User: Here are a bacterial GatB/YqeY domain-containing protein and a minibinder designed against it. How does the binder sit?

Target: MSLLERVQKDMVSAMKAKEELRLNAIRMIKAALLKHKADTMQEADEAAEMKILSSLIKQRRESADMFRKGGREDQALKEEAELKLIEGYMPAAAGEEEIERAIEAAMAETGITSLKQMGVVMKAAQAKLAGKRVDGKAMSEKVRSKLS

Starting binder: GASKKEITIAQLRALLRRAIERAAAGNPDEARDHLRAFLEIFRNSEKGFKKSDVKRIHKRVEELVKKKPTFKEIEELFDEFLKL

Structure prediction before any mutation:
Amino acid sequence: MSLLERVQKDMVSAMKAKEELRLNAIRMIKAALLKHKADTMQEADEAAEMKILSSLIKQRRESADMFRKGGREDQALKEEAELKLIEGYMPAAAGEEEIERAIEAAMAETGITSLKQMGVVMKAAQAKLAGKRVDGKAMSEKVRSKLS
Amino acid sequence: GASKKEITIAQLRALLRRAIERAAAGNPDEARDHLRAFLEIFRNSEKGFKKSDVKRIHKRVEELVKKKPTFKEIEELFDEFLKL
């Protein structure tokens, strides 16, 4: 089920339950997905979905920080409540063991042992972790360690 | 850190962005709520802006709060505010 299909279903549920805060978060995700489709003429794939969700989360986190620093706790709490609802749509994070196995499989599959070709190993490992959220810095550190 | 002016500008930008989102999503009541919050903060921080800009922005936001603002009207305000 695509993210757009999920949010459309959840919109009906939130409307029936009269959950206004949840409905607002869902509407923001839907609007961002529809804008992506209008801008690119394509439905968001999983990578685009994660980028869209990550961007919305980052914006809320930064705004909450600024509202709190400016003495607007009410607005900061509102941003944080929406942030948590949006986070519920993020895919699960890949565990360290999953990342290790993906890197090892990518190295075996590509035959690469040189840091010069680290990017190829990274791309192959990321493909094996499709559908999971991966900390790119943590993964690059692990790949670099195994190729050194 | 961010200076007090940088924090205020970030707050004002965030409020306009949320107002645009709410209007675009068909929720003008919440769009107006964010515009009212904008006025409250902007009124308390006028010293950081030119008086002519303050008068113009304040008047525009008050007009939008009294009606059903379209997301495009709020976008125009946002673009104008970014140039300050």
């Amino acid at each position: 089920m695509s993210l757009l299909e999920r949010v459309q279903k959840d919109m009906v549920s939130a409307m029936k339950a009269k959950e206004e805060l949840r409905l607002n978060a869902i509407r923001m995700i839907k609007a961002a997905l529809l804008k992506h489709k209008a801008d690119t003429m394509q439905e968001a794939d999983e990578a685009a979905e994660m980028k869209i969700l990550s961007s919305l989360i980052k914006q809320r986190r930064e705004s909450a920080d600024m509202f709190r620093k400016g003495g607007r706790e009410d607005q900061a709490l509102k941003e944080e409540a929406e942030l948590k609802l949006i986070e519920g749509y993020m895919p699960a994070a890949a565990g360290e063991e999953e990342i290790e196995r993906a890197i090892e499989a990518a190295m075996a599959e590509t035959g690469i042992t040189s840091l010069k070709q680290m990017g190829v190993v990274m791309k192959a490992a990321q493909a094996k972790l499709a559908g999971k959220r991966v900390d790119g810095k943590a993964m690059s550190e692990k790949v670099r360690s195994k190729l050194s | 850190g961010a200076s007090k002016k940088e924090i205020t500008i970030a707050q004002l930008r965030a409020l306009l962005r949320r107002a645009i989102e709410r209007a675009a999503a068909g929720n003008p009541d919440e769009a107006r709520d964010h515009l009212r919050a904008f006025l409250e903060i902007f009124r308390n921080s006028e010293k950081g802006f030119k008086k002519s800009d303050v008068k113009r922005i304040h008047k525009r936001v008050e007009e939008l709060v009294k009606k059903k603002p379209t997301f495009k009207e709020i976008e125009e305000l946002f673009d104008e505010f970014l140039k300050l």

Reply: All structures and binding changes here are model predictions, not experimental observations. The binder's first helix lays I7, A10, Q11, A14 and L15 over the target's M66 and F67. Further along, its R18, E21 and R22 form salt bridges with the target's E79, R60 and E82, respectively, and A25 rests on the target's R27. From the second helix, E30 hydrogen-bonds to the target's N24, while E40 and I41 meet the target's R72.

User: What does Q11->V + E21->Q do to the binder?

Reply: Predicted binding is far weaker, with no reliable pose. In the parent, Q11 lies on the target's M66 and F67, and E21 pairs with its R60. Glutamine cannot keep that salt bridge, a possible cause, though valine may contribute.

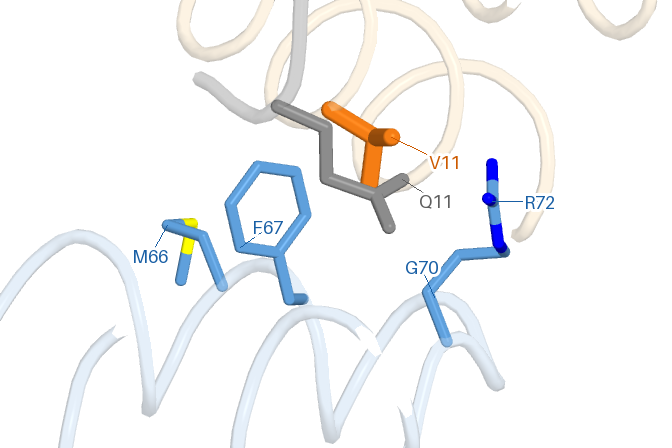
Q11->V near the target's M66 and F67, with the old side chain gray, the new one orange and target residues blue. Here and below, any dashes link polar atoms that lie close in one sampled model; the discussion ignores those that don't recur across predictions.

User: And E21->Q + A37->D?

Reply: The variant ranks far worse and cannot be placed confidently. A37, on the second helix, only grazes the target's R72. Both variants so far neutralize E21, which suggests its charge matters.

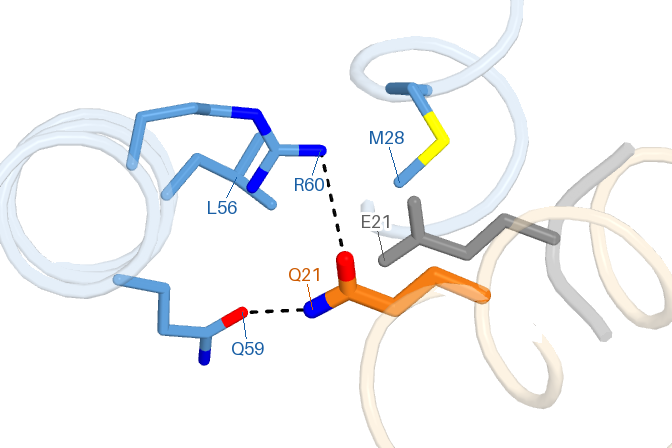
E21->Q beside the target's M28 and R60.

User: How about R18->L + E30->L?

Reply: Predicted affinity falls. L30 rests on the target's N24 in place of a hydrogen bond. L18 gives up arginine's hydrogen bond to the target's S63 and salt bridge to E79, plausibly because a hydrocarbon suits this polar patch poorly.

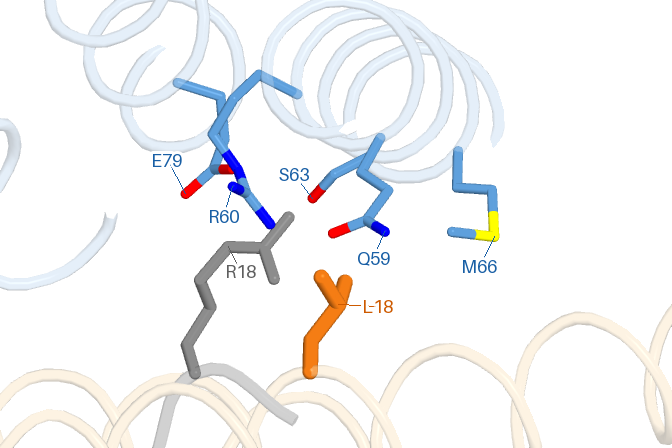
R18->L near the target's R60, S63 and E79.

User: What about A14->G + A37->E?

Reply: Predicted binding is much weaker, and the pose is uncertain. Glycine removes the methyl group lying on the target's F67 and may loosen the helix. Glutamate's effect near the target's R72 cannot be separated from that.

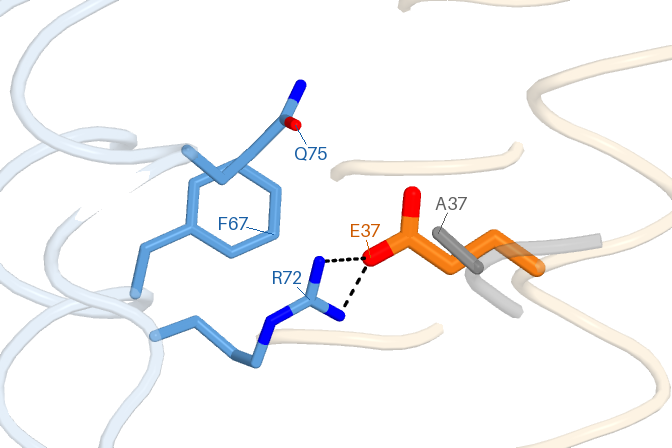
A37->E near the target's R72 and Q75.

User: And Q11->I + A37->M?

Reply: This ranks better and becomes the parent. I11 covers the target's M66 and F67 with a wholly nonpolar side chain, and the longer M37 reaches the target's Q75, which the binder's L15 stops touching. Either substitution could help by burying more surface.

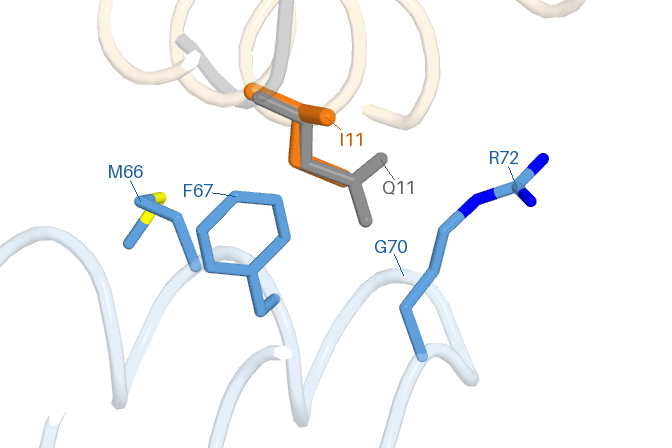
Q11->I beside the target's M66 and F67.

User: What happens with R18->H + N27->Y?

Reply: Predicted affinity drops. Y27, in a binder loop, lies against the target's R27. H18 hydrogen-bonds to the target's E79 but loses S63 and the salt bridge, so a shorter, mostly neutral side chain seems a poor stand-in.

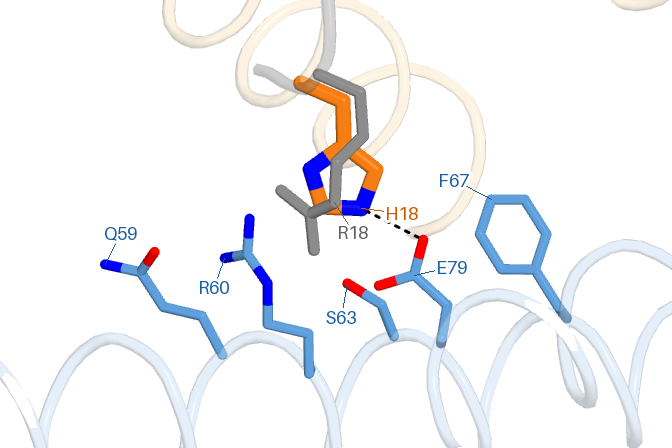
R18->H near the target's S63 and E79.

User: And E30->T + I41->Y?

Reply: It ranks worse than the parent. The short T30 loses the hydrogen bond to the target's N24, while Y41 meets the target's R72 just as isoleucine does. The lost contact may explain the decline.

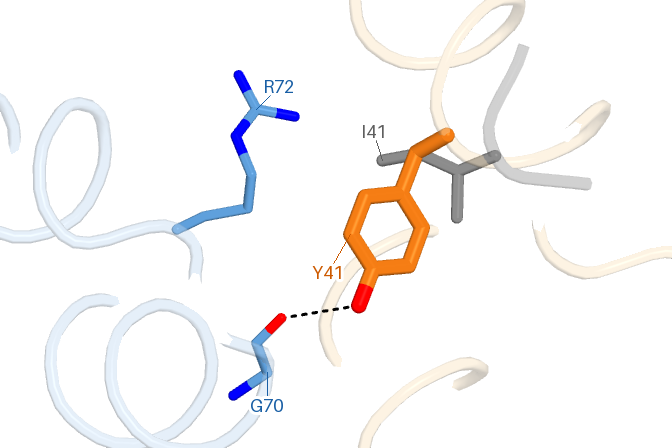
I41->Y beside the target's G70 and R72.

User: How does E21->Q + M37->N fare?

Reply: Predicted binding is far weaker, without a dependable pose. This again removes the charge facing the target's R60, and it also replaces the methionine that reaches the target's Q75.

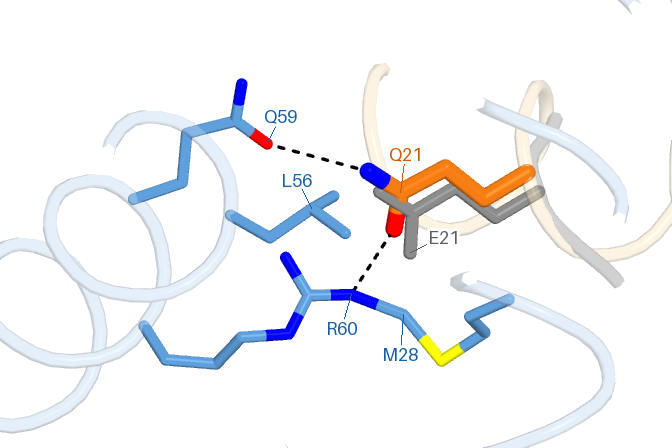
E21->Q near the target's M28 and R60.

User: What about I11->V + I41->V?

Reply: Predicted affinity falls. Each side chain loses a carbon: V11 keeps the target's F67 but loses M66, and V41 only brushes the target's R72. Thinner packing is a reasonable explanation.

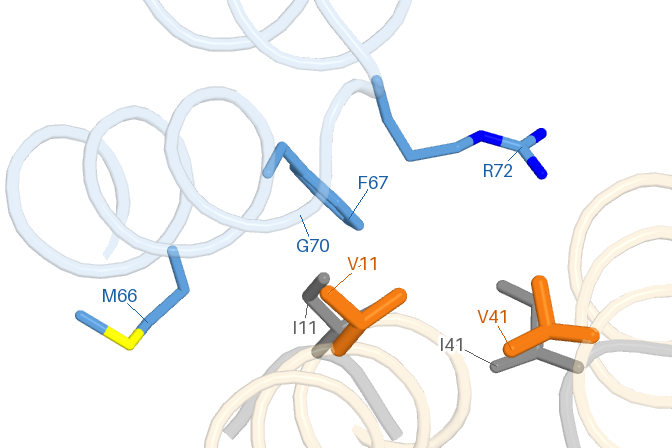
I11->V and I41->V with the target's M66, F67 and R72.

User: And A10->L + R18->L?

Reply: The variant ranks far worse. L10 stays on the target's M66. L18 lies against the target's F67 and E79 but cannot bond to S63 or balance E79's charge, which probably hurts. The binder's A14 and I41 also lose their packing.

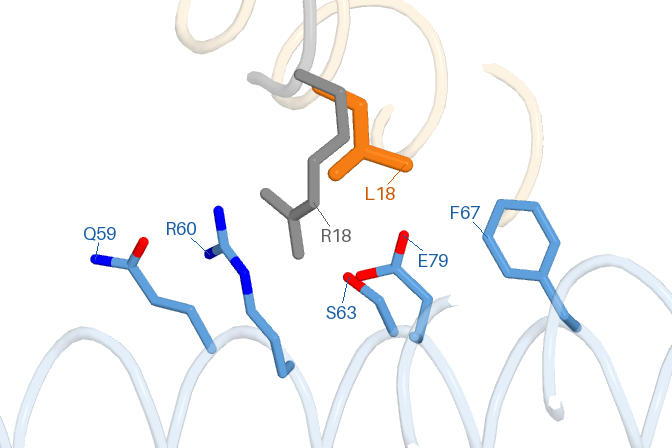
R18->L near the target's S63, F67 and E79.

User: What does L15->I + E21->V do?

Reply: Predicted affinity falls sharply, and no trustworthy pose emerges. Valine cannot pair with the target's R60, and isoleucine reshapes a side chain resting on the target's F67. Both branch near the backbone, which helices tend to disfavor.

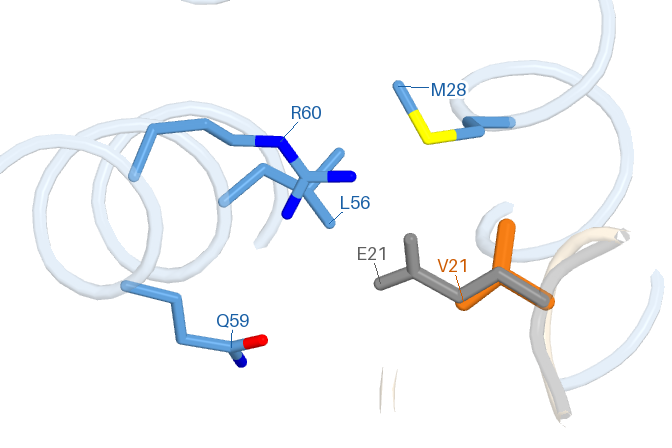
E21->V near the target's M28 and R60, with the variant laid onto the parent's pose.

User: And A2->L + E30->M?

Reply: Predicted binding is stronger, making this the new parent. L2, in the opening loop, reaches the target's M66, where alanine has no lasting contact. M30 trades the hydrogen bond to the target's N24 for packing, and the binder's R22 gains the target's M28. Added nonpolar contact may be the benefit, from either substitution.

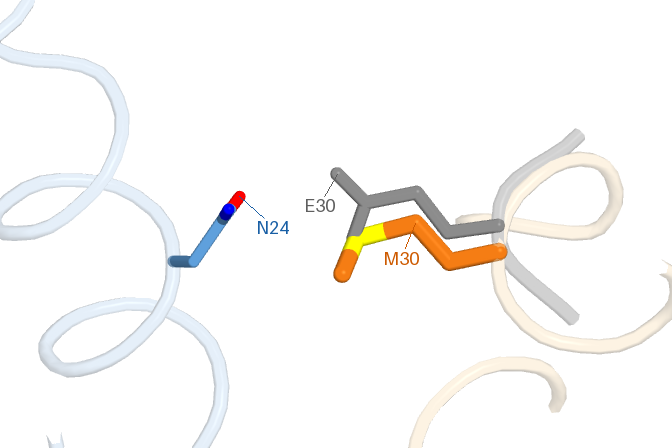
E30->M beside the target's N24.

User: How about I11->V + A14->I?

Reply: Predicted affinity rises, and both substitutions carry forward. A14 only skims the target's S63 and F67, whereas I14 packs against both and M66. V11 now holds the target's M66 and F67, so valine may suit this site beside a larger neighbor, though neither change is tested alone.

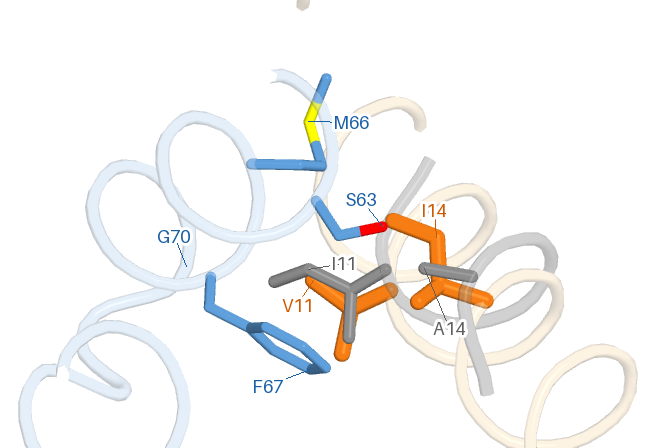
I11->V and A14->I against the target's S63, M66 and F67.

User: And R18->N + I41->Q?

Reply: This ranks far worse, with no convincing placement. Asparagine is uncharged and probably too short to span the target's S63 and E79. I41 has only slight contact with the target's R72 in this parent, so suspicion falls more on position 18.

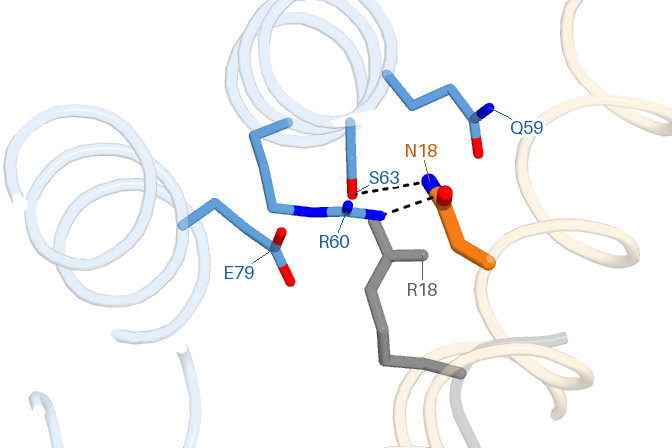
R18->N near the target's S63 and E79.

User: What about A25->D + E40->Y?

Reply: Predicted binding is much weaker. D25 forms no salt bridge with the target's R27 and loses alanine's close fit, while the binder's E21 and R22 come off the target's M28. Y40 loses glutamate's faint contact with the target's R72. Aspartate may fit poorly in a snug spot.

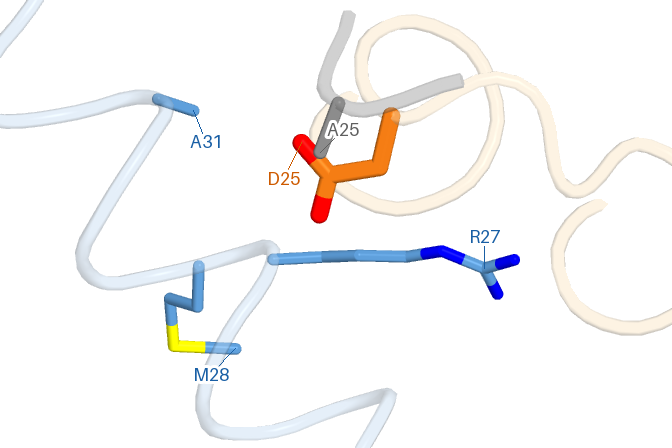
A25->D near the target's R27, M28 and A31.

User: And L15->R + N27->F?

Reply: Predicted affinity drops steeply, leaving the pose unresolved. Arginine puts a charge where leucine covers the target's F67, and phenylalanine cannot keep this parent's hydrogen bond from N27 to the target's N24. Either could be costly.

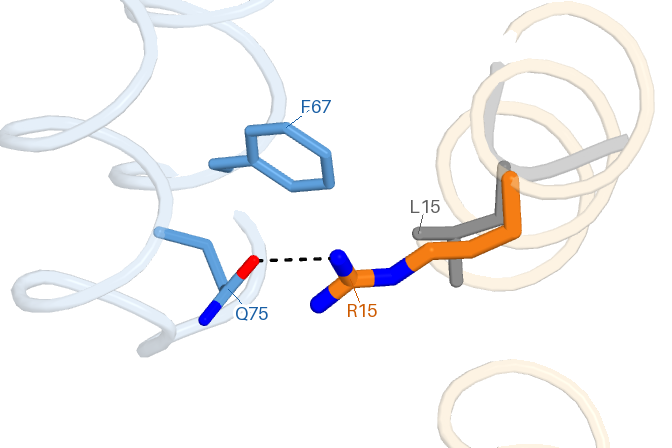
L15->R near the target's F67 and Q75.

User: What comes of L2->Q + R22->Q?

Reply: Predicted binding is about the same, so the parent stays. Q2 largely lets go of the target's M66. Q22 loses the salt bridge to the target's E82, but hydrogen-bonds to N24 and removes a positive charge near R60. The binder's R18 picks up E82 while losing S63, so gains and losses may cancel.

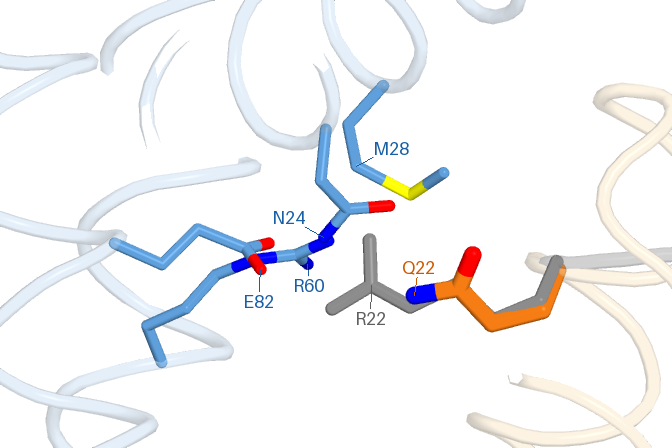
R22->Q among the target's N24, M28, R60 and E82.

User: And V11->S + R18->S?

Reply: It ranks worse, and the binder shifts. S11 loses the target's F67, and the binder's L2 and I7 leave M66. S18 hydrogen-bonds to the target's R60 and S63 while the binder's R22 takes over E79, which apparently does not make up for the losses.

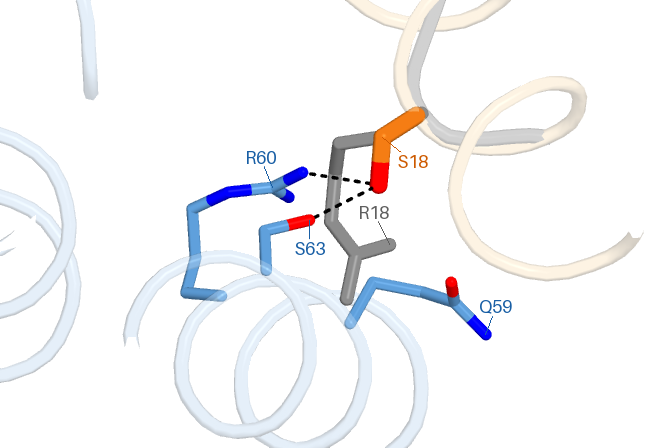
R18->S near the target's R60 and S63, with the parent laid onto the new pose.

User: How about I7->K + R18->V?

Reply: Predicted binding is far weaker, and the model finds no firm pose. Lysine brings a positive charge to where I7 lies on the target's M66 and K69, possibly repelling the latter. Valine cannot form arginine's bonds to the target's S63 and E79.

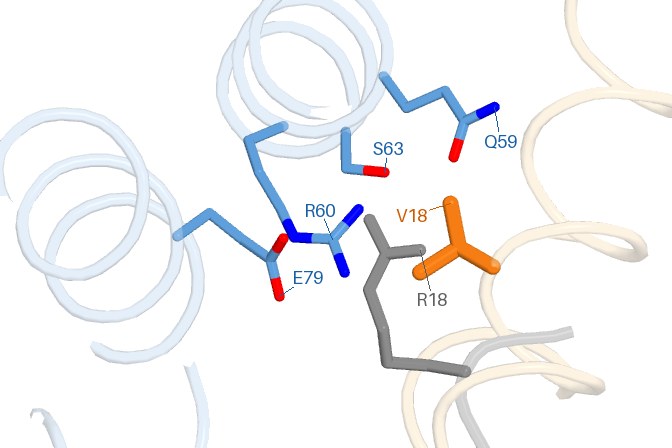
R18->V near the target's S63 and E79.

User: Which design is best overall?

Reply: The one carrying A2->L + Q11->V + A14->I + E30->M + A37->M. It ranks far better than the start, and its predicted interface is confident.

Final binder: GLSKKEITIAVLRILLRRAIERAAAGNPDMARDHLRMFLEIFRNSEKGFKKSDVKRIHKRVEELVKKKPTFKEIEELFDEFLKL

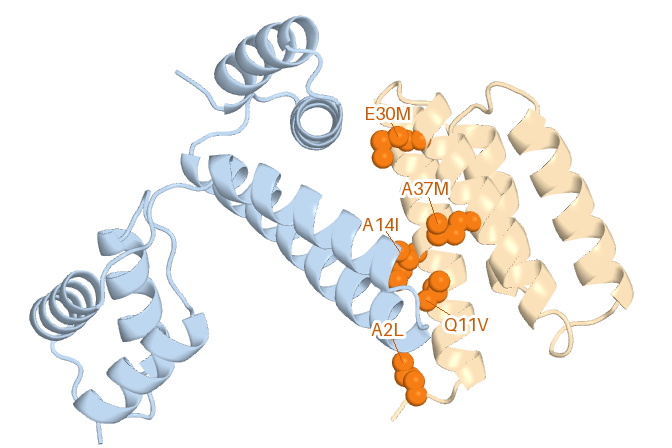
The final complex, with the target pale blue, the binder pale orange and side chains that differ from the start as orange spheres.

User: So what does this target want from a binder?

Reply: The predictions favor nonpolar cover over the target's M66 and F67, supplied by the binder's L2, I7, A10, V11, I14 and L15. At the edges, they favor methionines at binder positions 30 and 37, reaching the target's N24 and its R72 and Q75, and a small alanine at 25 against the target's R27.

They also favor keeping the binder's R18, long and positive enough to engage the target's S63 and E79, and E21, which rests on the target's M28, although its early salt bridge to R60 is not evident in the final model. Every variant replacing either ranks worse. Binder positions 2 and 22 appear more forgiving, tolerating glutamine together.

Substitutions always come in pairs, so individual effects remain inferences. With that caution, the predictions argue against charges at binder positions 7 and 15, glycine at 14, aspartate at 25, and removing the charge at 18 or 21.